Nanobody design against a bacterial CopG domain protein

The target is a bacterial ribbon-helix-helix CopG domain-containing protein, or possibly one domain of it: MAKRKEDTPWVDVDPTRKIGINVPMPAPLMKKLDYLIEHKAIRSKSSFIRDMVEKAADEEIANLWRLHEAVIAYESRKRR

The starting binder is a nanobody (VHH): EVQLVESGGGLVQPGGSLRLSCVGSGRSFRGNMVGWYRQAPGQEPEFLARILTSTVIEYADSVKGRFTISRDLAKSTVYLQMDYLKPEDTAVYYCNALSFLSTEKAWGQGTQVTVSS

Computed backbone of the complex, before any changes:
């Protein structure tokens, strides 16, 4: 059953509310994050992870929007 | 459902700046993809900028570096900051919006921008 009234459900969610997940990571990756902190390239693992995940999620959402707009443009030309 | 009103146009000298506003009504506007277009008399409409998500923004090459799109979700408003305006920027400026569930874009009625000495 589709939720037609919430096509962007993240917009009205309280941005200060945090929800945790448990994501075990390979040890070499954690060493890379330690290295980045040591060399002051990033401030913390958690903020870096949140920033990267948000960026990646936004890109995937944008791809869905680009496809949606392309379909609408195609359908509009067919009617005309 | 979504109604859009552009504002902020006017007469400005070359090199000047203007900030256009696109105010949306309706609950779904806050998450919509919003774009800015312009059309001068006798010319085809030109894409300028769009905001797809909080971090994904696209610009036409012709305005990159001079125009900046931004969004204030609390005010249901999308802005187009236009700097270093040239006479070639003279046009009627339109915003539009699209939700994932809609099959048609919503358009405003436009705001005139005139760049002249």
């Amino acid at each position: 059953m589709a939720k037609r009234k919430e096509d962007t459900p993240w917009v009205d969610v309280d941005p200060t509310r945090k929800i945790g997940i448990n994501v075990p990571m390979p040890a070499p990756l954690m060493k890379k994050l330690d290295y980045l902190i040591e060399h002051k390239a990033i401030r913390s693992k958690s903020s870096f992870i949140r920033d990267m995940v948000e960026k990646a999620a936004d890109e995937e959402i944008a791809n869905l929007w680009r496809l949606h707009e392309a379909v609408i443009a195609y359908e509009s030309r067919k009617r005309r | 459902e979504v109604q859009l009103v552009e504002s902020g146009g006017g007469l400005v000298q070359p090199g000047g700046s203007l900030r256009l506003s696109c105010v949306g009504s309706g609950r779904s506007f806050r998450g919509n993809m919003v774009g800015w277009y312009r059309q001068a008399p006798g010319q085809e409409p030109e894409f300028l900028a769009r905001i797809l998500t909080s971090t994904v923004i696209e610009y036409a090459d012709s305005v990159k570096g001079r125009f900046t799109i931004s969004r204030d979700l609390a005010k249901s408003t999308v802005y187009l900051q236009m700097d270093y305006l040239k006479p070639e920027d003279t046009a009627v400026y339109y915003c539009n919006a699209l939700s994932f569930l809609s099959t048609e874009k919503a358009w405003g009625q436009g705001t005139q921008v005139t760049v002249s000495s």

The site combines a helical stretch of the target, from Glu54 to Arg79, with its N-terminal loop from Arg4 to Thr8 and nearby Val11 and Asp12. It mixes many charged side chains with hydrophobic ones such as Leu64, Trp65 and Ile72. All structures and outcomes here come from computational prediction, and none is measured. Numbering runs sequentially along each chain and follows no antibody scheme.

The starting nanobody cannot be placed reliably on the target, so its residues have no assignable contacts. Round 1 applies L52I+K105P, moving a side-chain branch in CDR2 and putting proline in CDR3. Predicted affinity is essentially unchanged, the pose remains uncertain, and the pair is set aside.

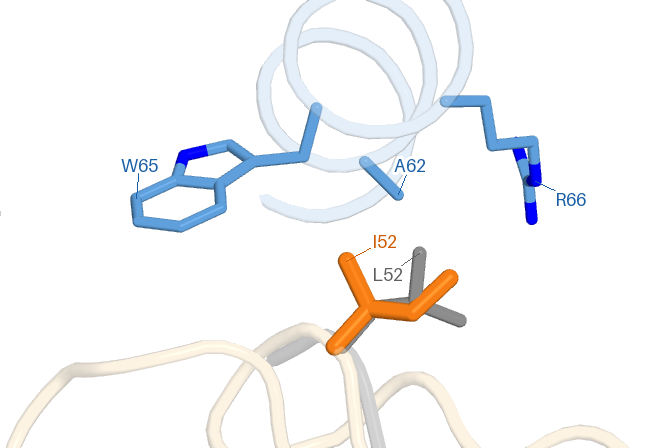
L52I, with the old side chain in gray, the new one in orange, and target Ala62, Trp65 and Arg66 in blue. In every panel, a dashed line is a polar contact in that particular model; a bond that most other predictions lack is treated as absent in the text.

Round 2, R30I+E58Q, removes a positive charge from CDR1 and a negative one from CDR2. The variant is predicted to bind worse than the start. Either charge may be useful, but there is no dependable pose to show how.

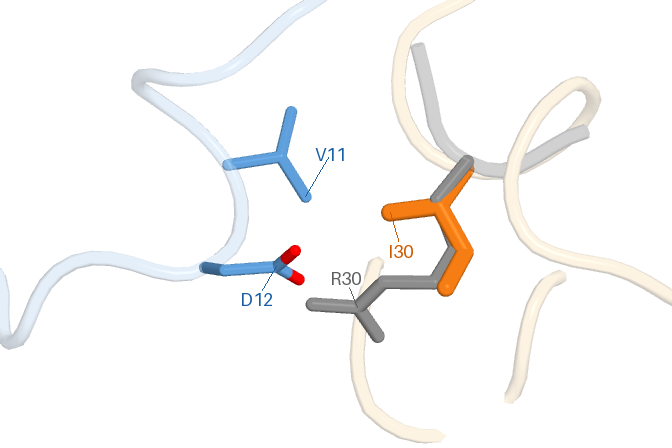
R30I beside target Val11 and Asp12.

In round 3, R30G+L52R strips away the same CDR1 side chain and replaces a CDR2 leucine with arginine. Predicted affinity decreases. Both substitutions of binder Arg30 accompany a loss, though neither is tested alone.

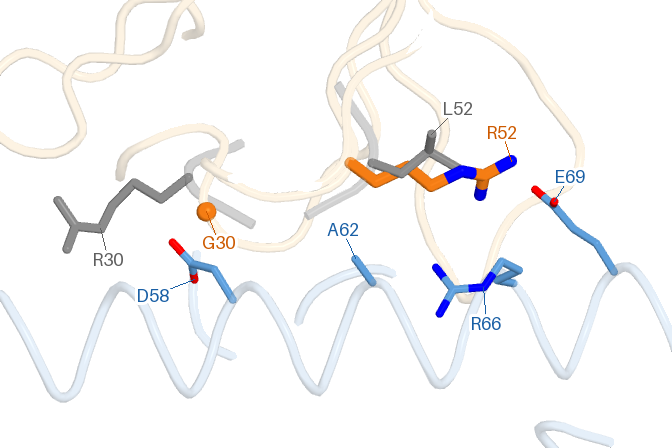
R30G+L52R, with the old binder overlaid on the new pose, near target Asp58, Ala62, Arg66 and Glu69.

Round 4, T55H+S99V, trades hydroxyl-bearing residues for an imidazole in CDR2 and a branched hydrophobe in CDR3. This is a poorer predicted binder than the start. Lost hydrogen bonding is one possibility, but the placement is too uncertain to tell.

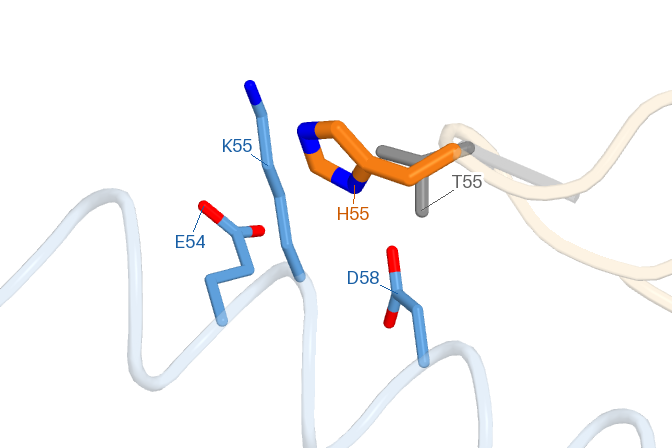
T55H near target Glu54, Lys55 and Asp58.

T55R+L98N, in round 5, adds a long cationic side chain to CDR2 and makes a CDR3 leucine polar. Predicted affinity decreases, with no reliable contacts to explain why.

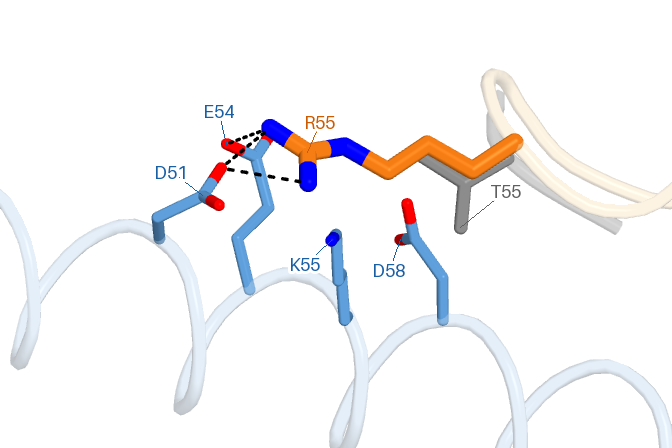
T55R with target Asp51, Glu54, Lys55 and Asp58.

Round 6 tries T55W+S99G, pairing a large aromatic ring in CDR2 with more backbone freedom in CDR3. The variant is predicted to bind about as well as the start and is not kept. Its pose is unresolved, and the two effects could be small or could cancel.

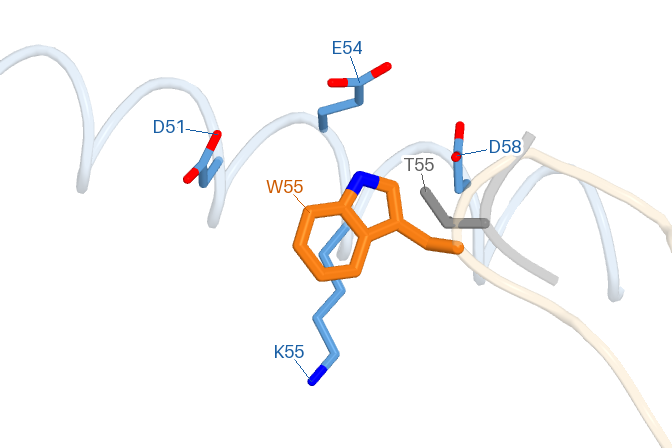
T55W with target Asp51, Glu54, Lys55 and Asp58.

Round 7, S54K+F100D, adds a positive charge to CDR2 and turns a CDR3 phenyl ring into a carboxylate. The result is a poorer predicted binder. Losing aromatic surface may be costly, although no trustworthy pose confirms it.

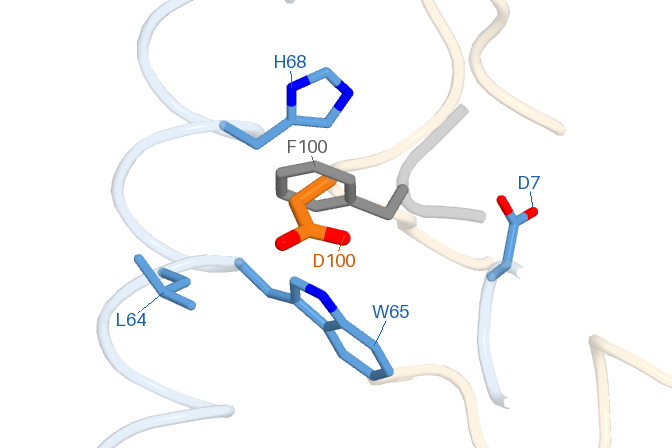
F100D among target Asp7, Leu64, Trp65 and His68.

In round 8, S99I+L101R makes one CDR3 position hydrophobic and another cationic. Predicted affinity holds roughly level and the placement stays unclear, so the start remains the best design so far.

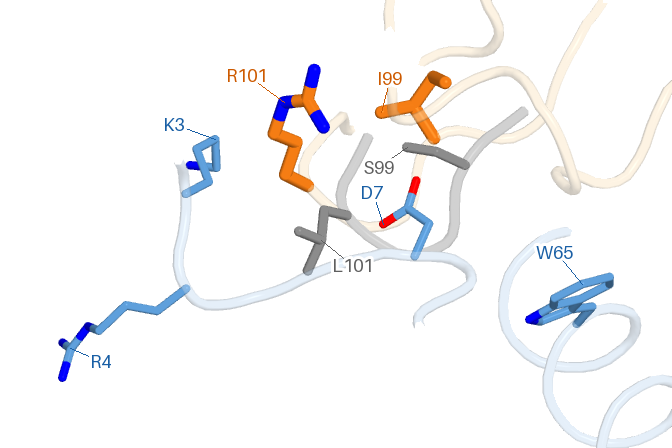
S99I+L101R near target Lys3, Arg4, Asp7 and Trp65.

Round 9, E58T+T103A, removes an acid from CDR2 and trims a CDR3 threonine. The design is predicted to bind worse. As in round 2, losing binder Glu58 accompanies a decrease, but its partner mutation could be responsible.

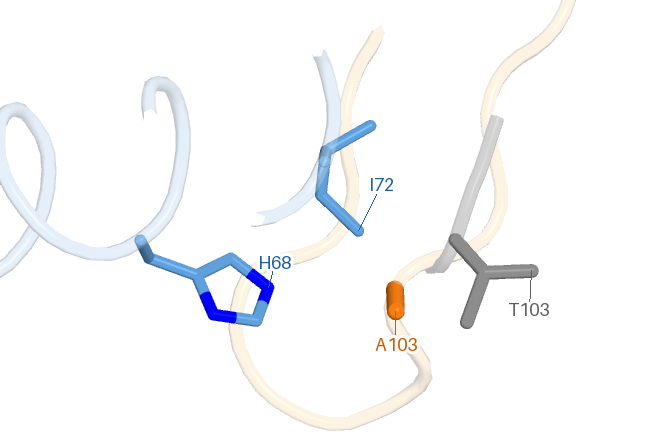
T103A beside target His68 and Ile72.

With G31Y+V56A, round 10 replaces a CDR1 glycine with a bulky ring and shortens a CDR2 valine. Predicted affinity decreases. Crowding and lost packing are both conceivable, and the uncertain pose cannot distinguish them.

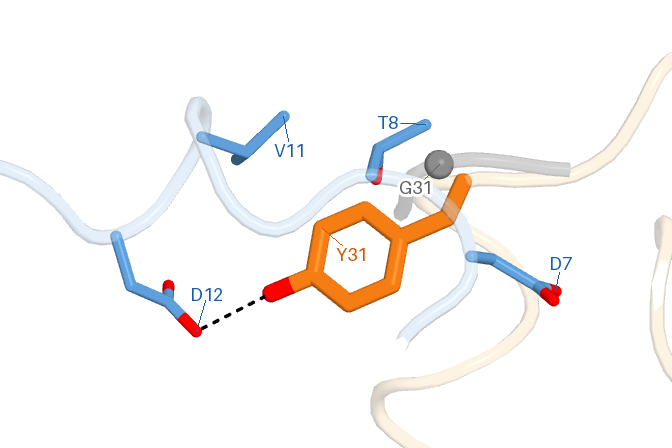
G31Y near target Asp7, Thr8, Val11 and Asp12.

Round 11, S102A+E104L, takes a hydroxyl and a charge out of CDR3. It gives a poorer predicted binder than the start, again without interpretable contacts.

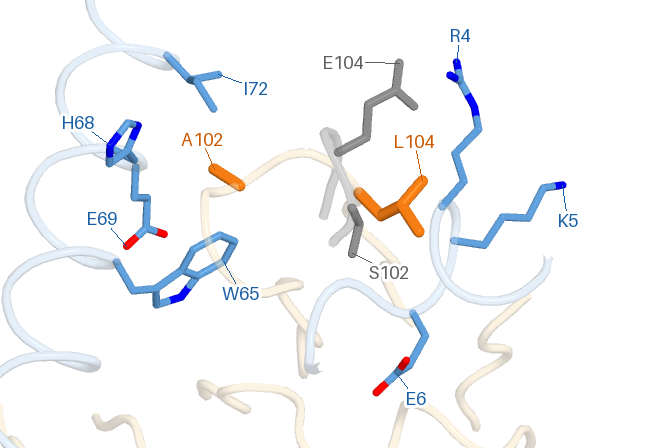
S102A+E104L, with the old binder overlaid on the new pose, near target residues including Arg4, Trp65, His68 and Ile72.

Round 12 combines a smaller CDR2 residue with the CDR3 proline, T53A+K105P. Predicted affinity increases, and this becomes the best design so far. A pose now emerges, with binder Ala53 resting against target Asp58 and binder Pro105 making no consistent contact. Alanine may let CDR2 sit closer to the helix, while proline may restrain CDR3. Proline brings no gain alongside L52I in round 1, but that does not settle which mutation matters here. Both are carried forward.

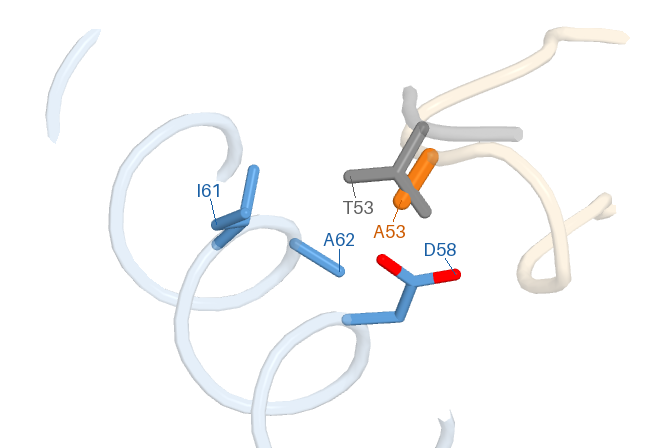
T53A beside target Asp58, Ile61 and Ala62.

Round 13 applies S99Q+F100L to that design. Binder Ser99 has a backbone hydrogen bond with target His68. Binder Phe100 has one with target Asp7 and nestles among target Asp7, Thr8, Leu64, Trp65 and His68. Predicted affinity decreases sharply, and the defined pose is lost. Leucine may fill the space between loop and helix less well than a ring, or glutamine may disturb CDR3.

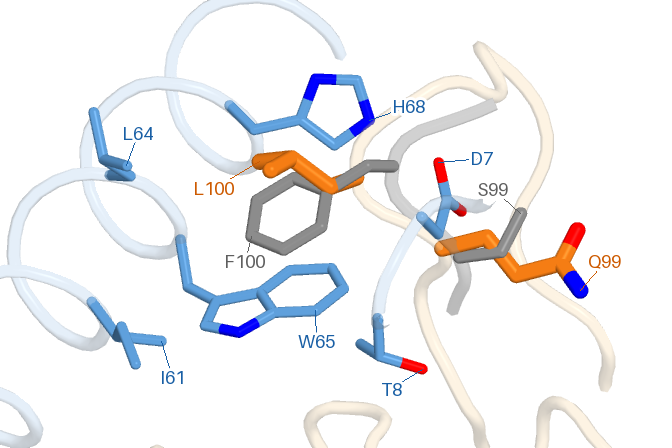
S99Q+F100L among target Asp7, Thr8, Leu64, Trp65 and His68.

Round 14 is G31D+R50Q. Binder Gly31 only grazes target Thr8, Val11 and Trp65, while binder Arg50 forms a salt bridge with target Glu69 despite lying near the target's positive Arg66. The variant is predicted to bind far worse and has no settled placement. Glutamine cannot keep the ion pair, and aspartate may crowd a close approach to an already acidic surface.

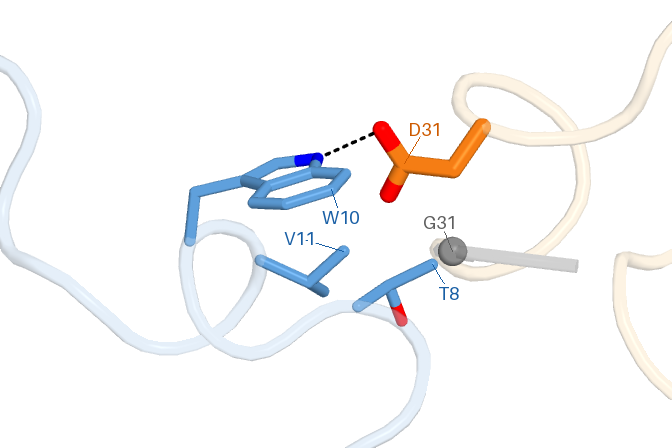
G31D near target Thr8, Trp10 and Val11.

In round 15, T55Y+F100I changes binder Thr55, which makes backbone and side-chain hydrogen bonds with target Asp58, and binder Phe100, which spans the target's loop and helix. This is a much poorer predicted binder, with no reliable pose. Both the short hydroxyl and the flat ring are plausible losses. Bulk at binder position 55 is not a proven cause, since the round 6 variant carries tryptophan there without a net penalty.

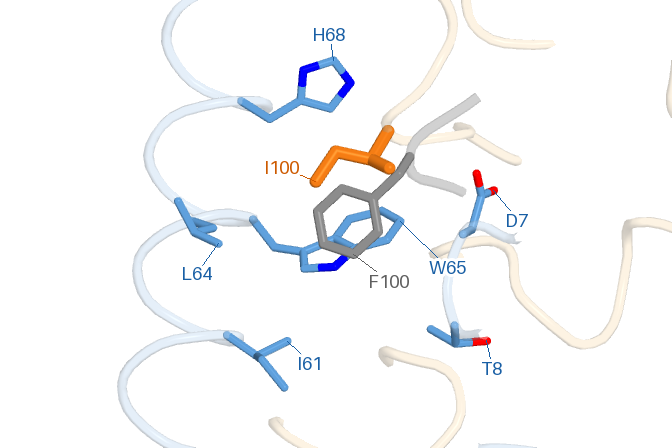
F100I among target Asp7, Thr8, Leu64, Trp65 and His68.

Round 16, R27K+G31R, alters binder Arg27, which lies against target Asp12 in a salt bridge, and the lightly contacting binder Gly31. Predicted affinity decreases greatly, and the pose becomes uncertain. Lysine retains the charge, so crowding at position 31 is a tempting explanation, but lysine's shorter reach could also matter.

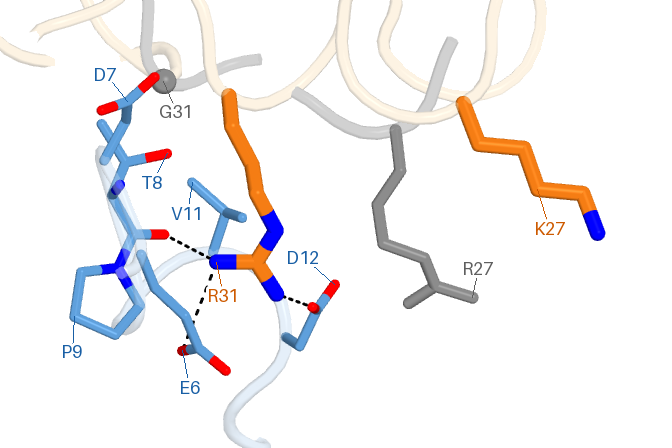
R27K+G31R near target Glu6, Asp7, Thr8, Val11 and Asp12.

Round 17 introduces L101Q+T103F, still on the round 12 design. Binder Leu101 leans on target Asp7, and binder Thr103 just brushes target Ile72. The variant is predicted to bind better and becomes the best design so far. Its Gln101 hydrogen bonds to target Asp7 and contacts target Lys5, while its Phe103 lies across target His68, Val71 and Glu75. An amide probably suits the aspartate better than leucine does, and the ring adds packing, but their effects are not separated.

The wider interface shifts too. Binder Asn32 gains packing and a hydrogen bond with target Asp7, and binder Arg30 gains a backbone hydrogen bond with target Thr8. Binder Met33, Leu52 and Leu98 lose their packing against target Glu69, Trp65 and His68, respectively.

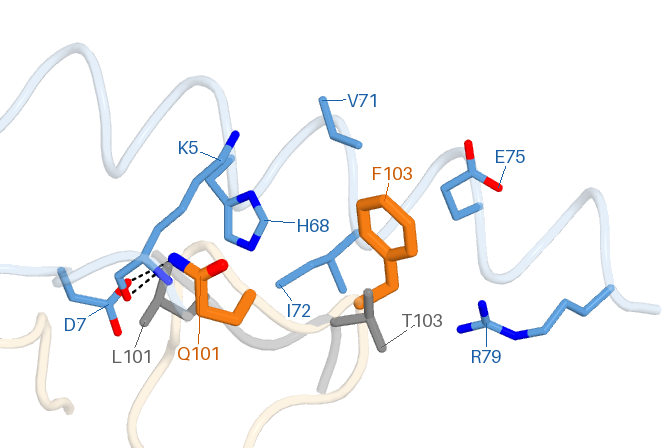
L101Q+T103F with target Lys5, Asp7, His68, Val71 and Glu75.

Round 18, F103T+E104V, returns that helix-packing ring to threonine and replaces binder Glu104, which has a salt bridge with target Arg79. Predicted affinity increases, and both mutations are kept. Binder Thr103 now sits against target Glu75 and has a backbone hydrogen bond with target Arg79, which binder Val104 only skims. Binder Thr55 gains contact with target Glu54, while the bond between binder Arg30 and target Thr8 disappears. The contacts do not fully explain the gain. Two beta-branched residues may favor a useful loop shape, or shedding a negative charge may help near an acidic site.

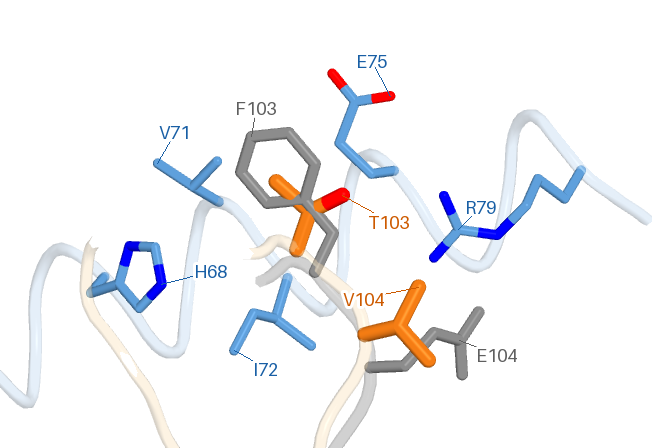
F103T+E104V with target His68, Val71, Ile72, Glu75 and Arg79.

The best design overall comes from round 18 and differs from the start by T53A+L101Q+E104V+K105P. It is a far better predicted binder than the start, with moderate confidence in its modelled interface. Its sequence is: EVQLVESGGGLVQPGGSLRLSCVGSGRSFRGNMVGWYRQAPGQEPEFLARILASTVIEYADSVKGRFTISRDLAKSTVYLQMDYLKPEDTAVYYCNALSFQSTVPAWGQGTQVTVSS

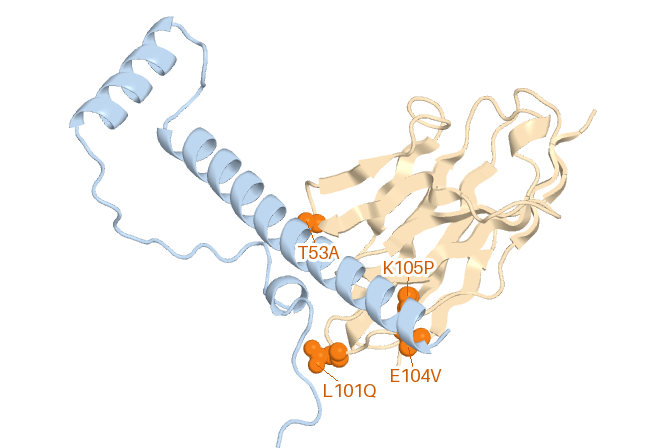
The final complex, with the target in pale blue, the binder in pale orange, and side chains that differ from the start as orange spheres.

The predictions favor a binder that bridges the target's N-terminal loop and its helical face. At the center they favor aromatic Phe100 on the binder against target Leu64, Trp65 and His68, supported by binder Met33 and Leu98 on that tryptophan and binder Leu98 and Pro105 on target Ile72. Target Asp7 takes hydrogen bonds from neutral polar side chains, namely binder Asn32, Ser99 and Gln101. Target Asp58 is met by small residues, binder Ala53, Ser54 and Thr55, with binder Leu52 and Val56 covering target Ala62. Complementary charges pair binder Arg30, Arg50 and Glu58 with target Asp12, Glu69 and Arg66, respectively. Near target Glu75 and Arg79, the binder pair Thr103 and Val104 is preferred to a ring plus a salt bridge.

The predictions argue against replacing binder Phe100 with an aliphatic or acidic residue, enlarging binder Gly31, or removing the charges of binder Arg30, Arg50 and Glu58. Every variant with such a change has lower predicted affinity, though each carries a second mutation, so the preference at any single position remains an inference.